# Designing a minibinder against a bacterial endonuclease

The target is a bacterial endonuclease, an enzyme that cuts nucleic acids, or possibly one domain of it. The site is a largely helical surface rich in arginine, lysine and histidine, with tyrosine and leucine among them.

Target sequence: MTWHLYILRCCDGSLYTGIARDLQRRLHEHNHGARGARYTRSRRPVCLAYSERFESHGEALRREHQVKRMRREQKLALIRNPGLG

Starting binder, 93 residues: GNGEEDDEDFMSPEDAVWDMRELLETLGELLESIDKDPRELADARYQLRVYRRELERYERAVERGAPDREIRRLRRRARRAVERVLDEIDRLQ

This is the structural model for those sequences.
């Protein structure tokens, strides 16, 4: 079962980290309606800046936890160098 | 970097409460989806209760306007509780 860790770039330049099974559907939710995250609703539009794939929900959650602890510059490094992760 | 706009702490304490609540719900759903004997899930469920208590402490501190130092300390405690939940989930594989 595939899970994605993702980083969004928000309209104010901030970075938001999340996970989802269907990345395109989740990106749509962040930009439209009430099903996005509270953080991103006030910062629309948002765009996908980075993603990683995982085979399990638990692995994706662990990665999300790690990435949320990163400083902005570390997150930007992931965006510029995908796969070095 | 500084902690104003570009740090992992950029999210306000109030926004972090919502993020932590969502994570608590997600971890609970993950544990309920695991097809194992309740005895095998006991350690993971215990750690999830610890995270829930740490989130409640963090939430109350945010509500009463606690000093930044206390907010940061409680955030670190909650973060460590999440790590322990994830460690237990890894063992269930």
């Amino acid at each position: 079962m595939t899970w994605h860790l993702y980083i969004l770039r928000c309209c104010d330049g901030s970075l938001y980290t999340g996970i989802a099974r269907d990345l395109q559907r989740r990106l749509h939710e962040h930009n439209h309606g009430a099903r996005g995250a509270r953080y991103t609703r006030s910062r629309r539009p948002v765009c996908l800046a980075y993603s990683e794939r995982f085979e399990s929900h638990g692995e994706a959650l662990r990665r999300e936890h790690q990435v949320k602890r990163m400083r902005r510059e570390q997150k930007l490094a992931l965006i510029r160098n995908p796969g070095l992760g | 970097g500084n902690g104003e706009e570009d740090d992992e702490d950029f999210m306000s304490p109030e926004d972090a409460v919502w993020d932590m609540r969502e994570l608590l719900e997600t971890l609970g759903e993950l544990l309920e989806s695991i097809d194992k004997d309740p005895r095998e899930l006991a350690d993971a469920r215990y750690q999830l209760r610890v995270y829930r208590r740490e989130l409640e402490r963090y939430e109350r501190a945010v509500e009463r306007g606690a000093p930044d130092r206390e907010i940061r300390r409680l955030r670190r405690r909650a973060r460590r509780a999440v790590e322990r939940v994830l460690d237990e989930i890894d063992r269930l594989q």

The binder meets the site with its N-terminal loop and helices 1 and 3. Each candidate makes replacements in the parent sequence, meaning the best design so far, and is compared with it. All structures and binding effects here are computed, not measured.

1. Q: Judge the V82N candidate: does predicted binding drop? A: Yes, it drops. In helix 3, the binder's V82 packs against the target's H65. Asparagine hydrogen-bonds to that histidine instead, but the binder's R79 and E83 stop packing on it, and E83 loses its own hydrogen bond. The new polar contact apparently cannot repay the lost packing, so V82 stays.

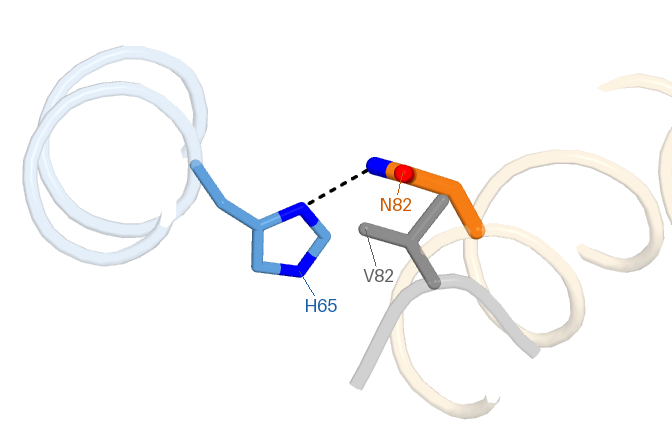
V82N beside the target's H65, with the old side chain gray, the new one orange and target residues blue. These views use one predicted model apiece and draw its polar contacts as dashes; the discussion ignores those that don't recur across predictions.

2. Q: Does L86V weaken or strengthen the binder's predicted grip? A: It weakens it greatly. The binder's L86, a turn further along helix 3, rests on the target's L61 and R62 and makes a backbone hydrogen bond with R62. With valine, no reliable bound arrangement emerges. Valine is also hydrophobic, so leucine's reach and shape probably matter too.

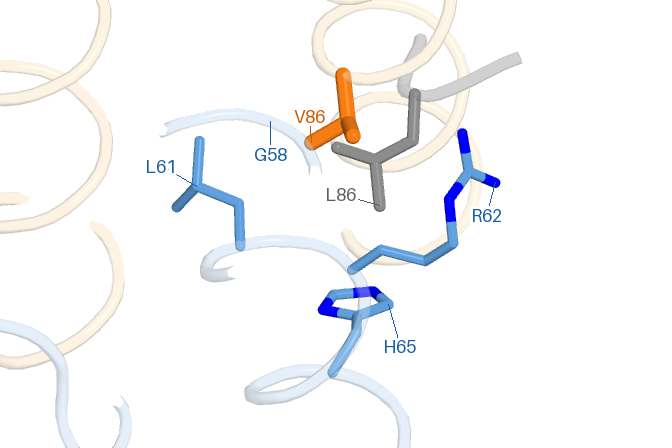
L86V with the target's G58, L61, R62 and H65.

3. Q: Does L86H with D87Q strengthen predicted binding? A: No, it gets much weaker, and the complex cannot be modelled with confidence. A polar ring replaces the leucine against the target's L61, while a neutral amide replaces the binder's salt bridge partner for the target's R62. Either change could hurt, and this pair does not separate them.

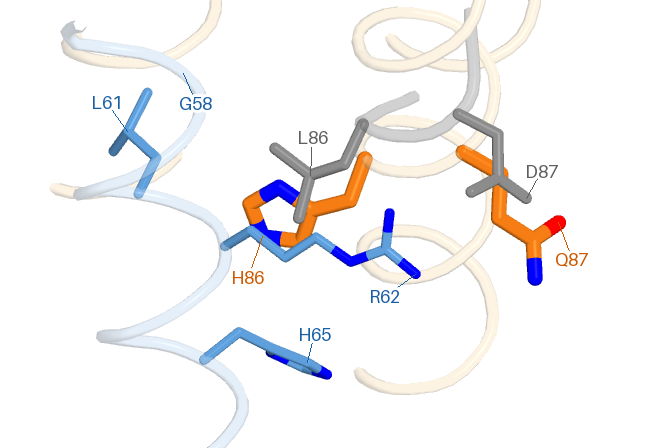
L86H and D87Q with the target's G58, L61, R62 and H65.

4. Q: What is the net effect of D19Y on predicted binding? A: A large loss. In helix 1, the binder's D19 forms a salt bridge with the target's K68. Tyrosine removes the negative charge and adds a bulky ring, and the binder has no dependable placement. Losing the charge pair is a plausible cause.

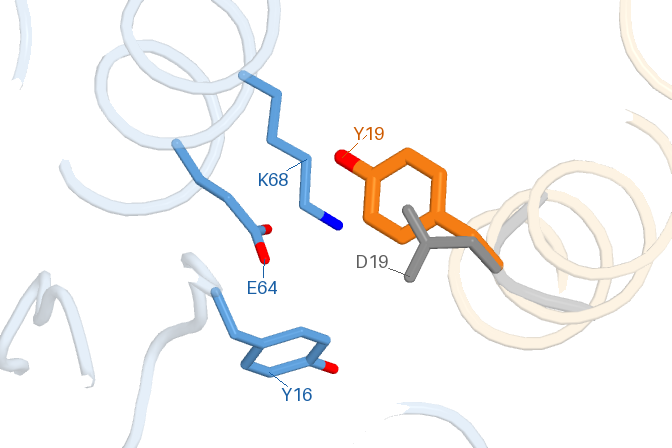
D19Y laid onto the parent's pose, with the target's Y16, E64 and K68.

5. Q: With M11R and D15E, is the binder predicted to hold on as well as before? A: No, it holds on less well. The binder's M11, in the loop, and D15, in helix 1, both pack on the target's Y39. R11 lies against the target's Y16 instead, close to the like charge of K68, and E15 finds no lasting contact. Repulsion and lost packing may both contribute.

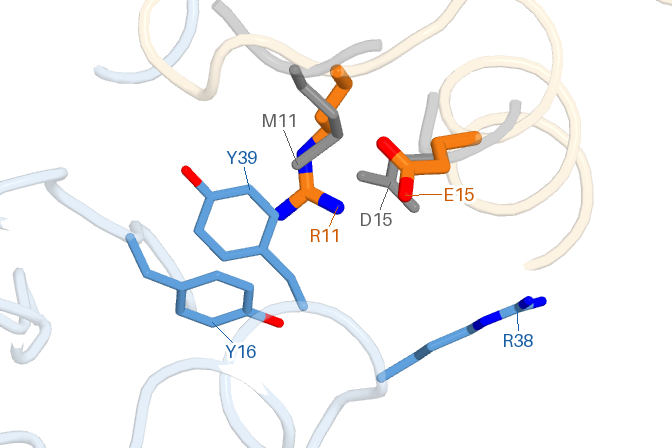
M11R and D15E with the target's Y16, R38 and Y39.

6. Q: Judge D19M with Q93I: does predicted binding drop? A: Yes, sharply, and no trustworthy pose remains. Methionine cannot keep the salt bridge to the target's K68. The binder's last residue, Q93, has no steady contact to lose, so position 19 is the likelier culprit, though it is not isolated here.

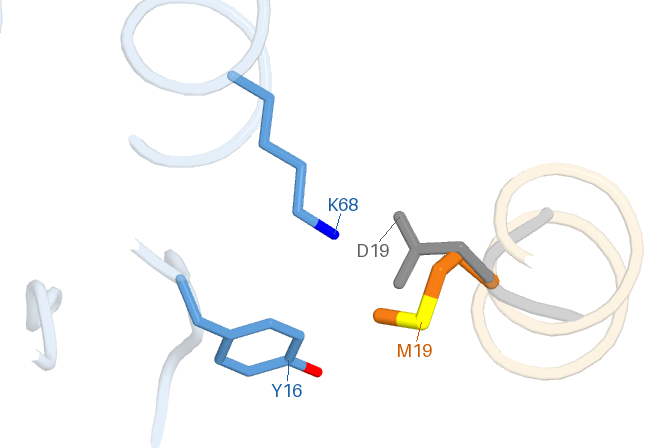
D19M laid onto the parent's pose, with the target's Y16 and K68.

7. Q: Is D19N expected to weaken or strengthen the grip? A: It weakens it greatly. Asparagine is nearly the size and shape of aspartate, yet it keeps no steady contact with the target's K68. The binder's D7 gains packing and a backbone hydrogen bond at the target's R72, without making up the difference. So small a chemical change points to the charge itself.

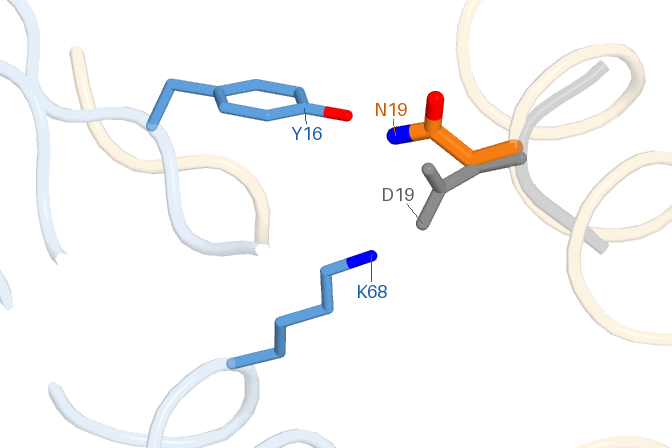
D19N with the target's Y16 and K68.

8. Q: Does E83L with Q93T strengthen modelled binding? A: No, it becomes far weaker. The binder's E83, in helix 3, packs on and hydrogen-bonds to the target's H65 and forms a salt bridge with R69. Leucine can make neither polar interaction, and Q93 has no regular partner. The resulting pose is too uncertain to assign a cause.

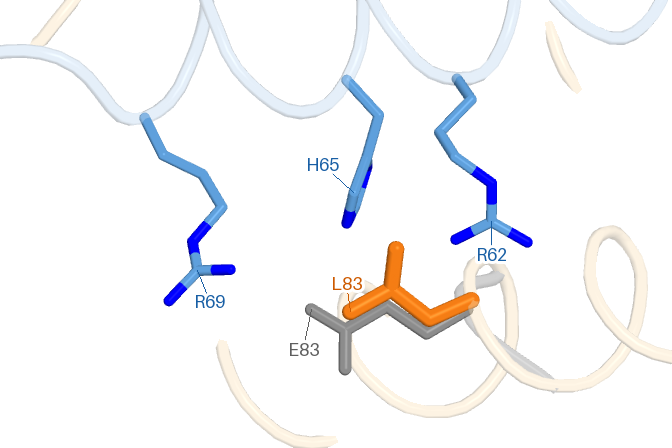
E83L laid onto the parent's pose, with the target's R62, H65 and R69.

9. Q: What net effect does E83V have on predicted binding? A: A net loss. Valine gives up glutamate's contacts, only grazes the target's R62 and H65, and the binder shifts. The cost could come from the lost interactions or from a branched, greasy side chain fitting this spot poorly.

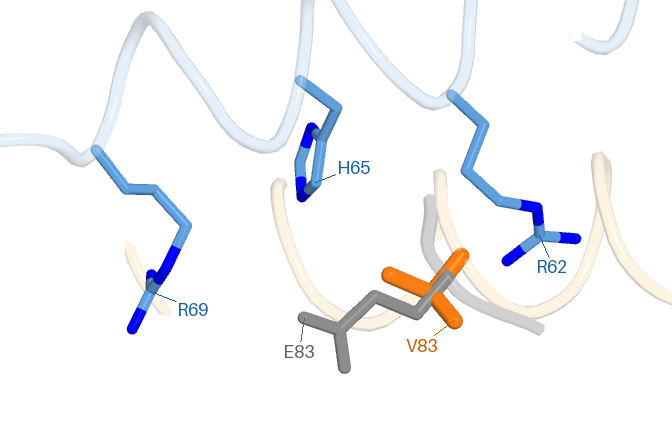
E83V with the target's R62, H65 and R69.

10. Q: With L86Q and D87Y, does the binder still hold on as well in the model? A: No, far less well, with no convincing bound position. Glutamine puts a polar group where leucine meets the target's L61, and tyrosine removes a salt bridge to R62. The result fits a need for leucine at 86, but the paired replacement leaves the blame unsettled.

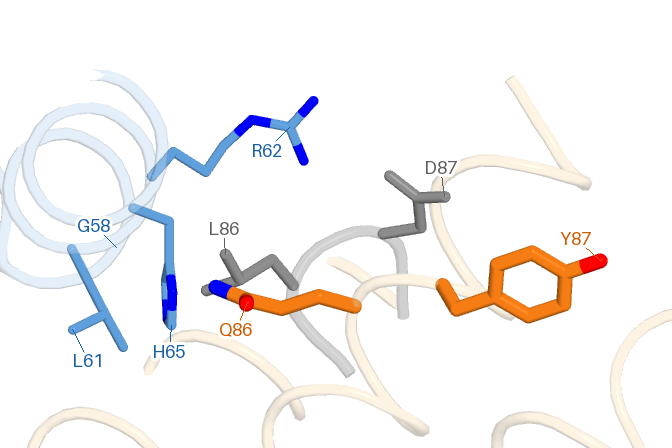
L86Q and D87Y with the target's G58, L61, R62 and H65.

11. Q: Judge G1D: does predicted binding drop? A: No, it holds about steady. The binder's first residue only brushes the target's R71, and aspartate there finds no consistent partner. Extra negative charge seems to offer little unless it is held near a positive group. The parent sequence is still the starting design.

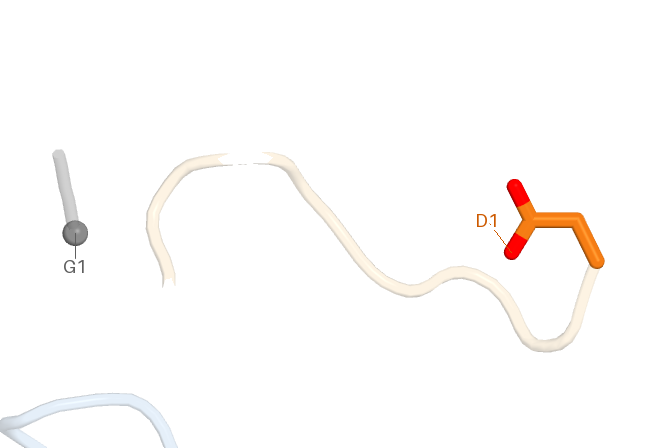
G1D with the old binder laid onto the new pose and no target residue close enough to draw.

12. Q: Do D7E and D15F together weaken or strengthen the predicted grip? A: They weaken it greatly, leaving the binder's placement uncertain. The binder's loop residue D7 has no steady contact, while D15 packs on the target's Y39. Phenylalanine might seem a natural partner for tyrosine, but it adds bulk and removes an acid near a basic surface. Neither replacement is tested alone.

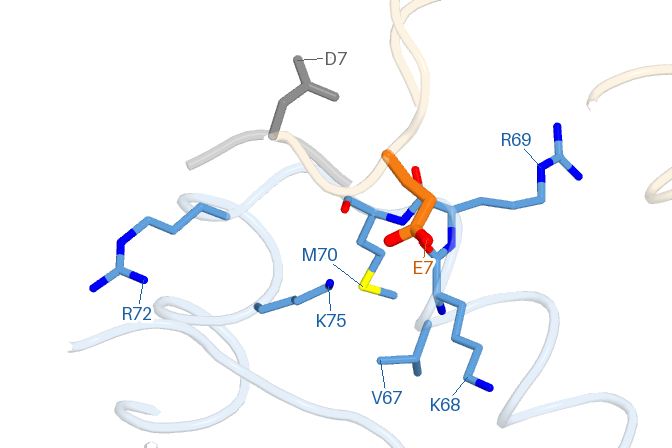
D7E laid onto the parent's pose, with target residues including K68, R69, R72 and K75.

13. Q: Does D19W with L27I strengthen predicted binding? A: No, it is much weaker, and no credible complex forms. Tryptophan removes the salt bridge to the target's K68, while the binder's L27, in helix 1, has only a glancing contact with the target's L61. The lost charge could explain this, though isoleucine may contribute.

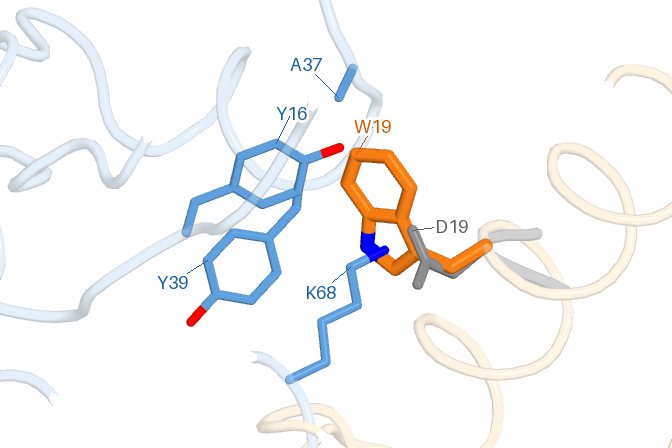
D19W laid onto the parent's pose, with the target's Y16, A37, Y39 and K68.

14. Q: What is the net effect of R79S on predicted binding? A: A net gain. The binder's R79, in helix 3, packs on the target's H65 and R69, bringing positive charges together. Serine keeps the backbone hydrogen bond to H65 and adds another hydrogen bond there, although the binder's E83 loses its own. Relief of repulsion is a likely reason for the gain. This candidate becomes the parent sequence.

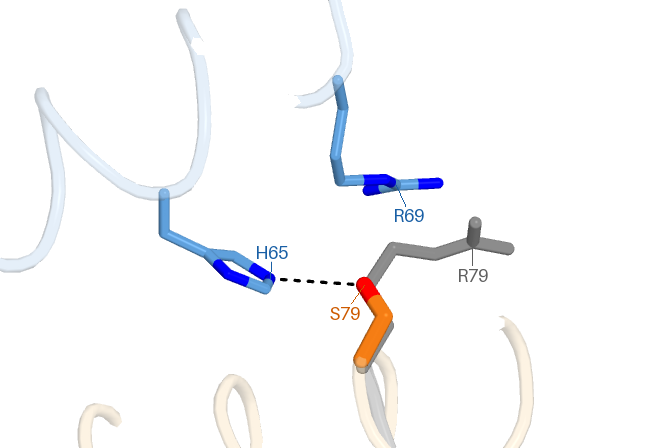
R79S with the target's H65 and R69.

15. Q: Is the L86K candidate predicted to hold on as well as its parent? A: No, far less well. Lysine still packs on the target's L61 and forms a salt bridge with E64, but it loses R62, sits near the positive K68, and the binder adopts a different pose. A new salt bridge seems a poor trade for leucine's fit.

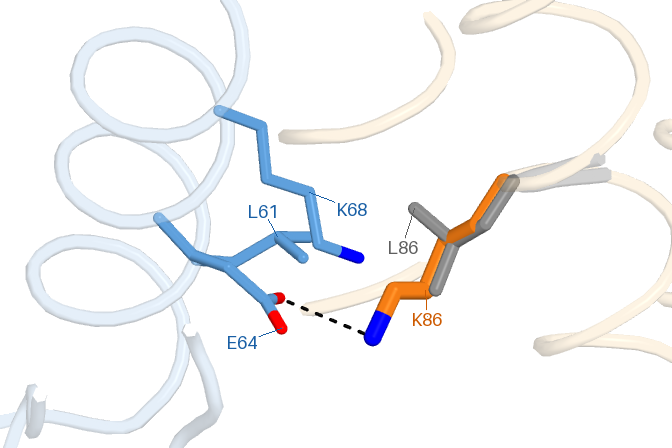
L86K with the old binder laid onto the new pose, beside the target's L61, E64 and K68.

16. Q: Judge E8D with D87S: does predicted binding drop? A: No, it stays about level. The binder's loop position 8 goes from no steady contact to grazing the target's R71. Serine at 87 gives up the salt bridge and only brushes the target's R62. That bridge looks dispensable in this pairing, perhaps because the binder's D90 also engages R62. Neither replacement is kept.

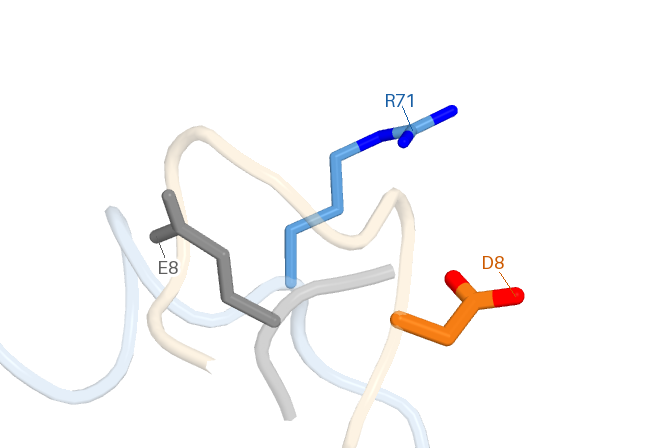
E8D with the old binder laid onto the new pose, beside the target's R71.

17. Q: Do E4M and E83A together weaken or strengthen the predicted grip? A: They strengthen it. The binder's position 4 has no steady contact before or after. A83 barely reaches the target's R62 and H65, giving up the R69 salt bridge, and the binder's S79 loses its hydrogen bonds to H65. Meanwhile, the binder's D9 gains a hydrogen bond to the target's L15 backbone, plus packing and a salt bridge with R72. Better seating of the loop may explain the gain, but neither replacement can claim it alone. Both enter the parent sequence.

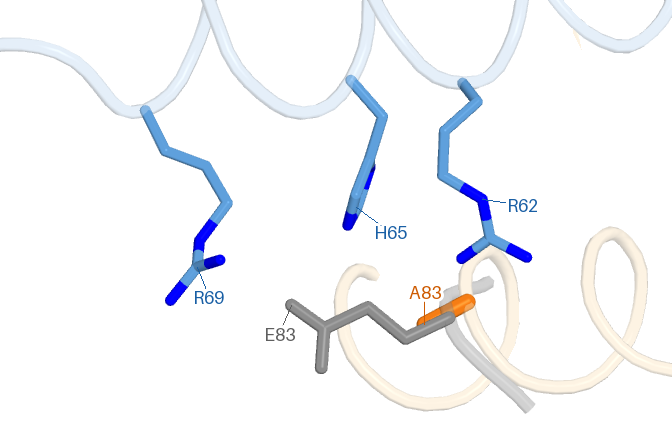
E83A with the target's R62, H65 and R69.

18. Q: Does E8R with L30V strengthen predicted binding? A: No, it stays about the same. In this parent, the binder's E8 forms a salt bridge with the target's R72. Arginine brings a like charge there but packs on the target's G13, S14 and R72. V30, in helix 1, keeps leucine's contact with the target's H57. The binder's D9 also gains a salt bridge to the target's K75, and its E14 packs on R38. Gains and losses may cancel, and the parent sequence stays.

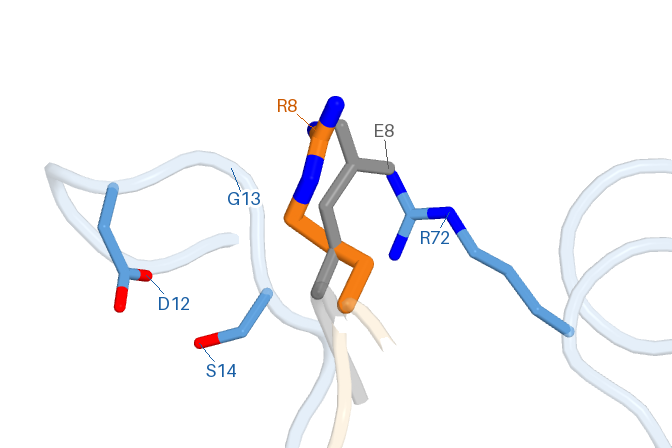
E8R with the target's D12, G13, S14 and R72.

The best design overall is candidate 17, carrying E4M, R79S and E83A. It is predicted to bind far better than the starting design, with a confidently modelled interface.

Final sequence: GNGMEDDEDFMSPEDAVWDMRELLETLGELLESIDKDPRELADARYQLRVYRRELERYERAVERGAPDREIRRLRRRASRAVARVLDEIDRLQ

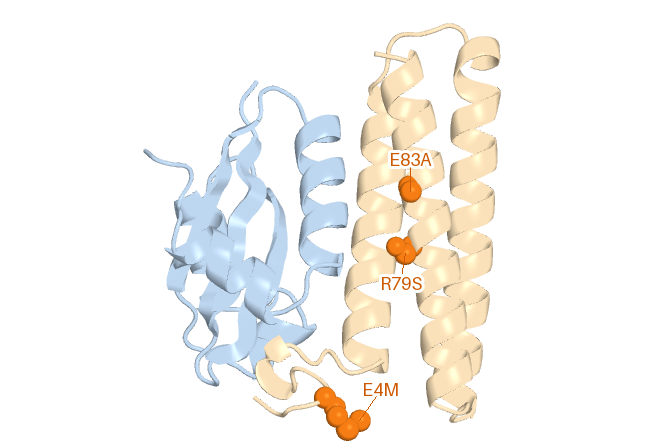
The final complex, with the target pale blue, the binder pale orange and side chains that differ from the start as orange spheres.

What does this target want from a binder? The predictions most clearly favor aspartate at binder position 19, paired with the target's K68 and hydrogen-bonded to Y16, and leucine at 86, against the target's L61, R62 and H65. Every candidate changing either position suffers a large predicted loss. Valine at 82 is favored over asparagine for packing on H65.

Around these, the final model sets acids against the target's arginines: binder E8 and D9 at R72, D15 at R38 and R43, E22 at R26, and D87 and D90 at R62, though D87 appears less critical. Packing comes from binder M11 on the target's Y16 and Y39, W18 on A37 and R38, T26 on L61, and L30 on H57. Several of these positions are never varied.

Near the target's H65 and R69, the predictions favor small side chains: serine at binder position 79 and, at least alongside S79 and M4, alanine at 83. They argue against valine at 83, neutralizing D19, shortening L86 or making it polar, and placing positive charge close to the target's K68 or R69.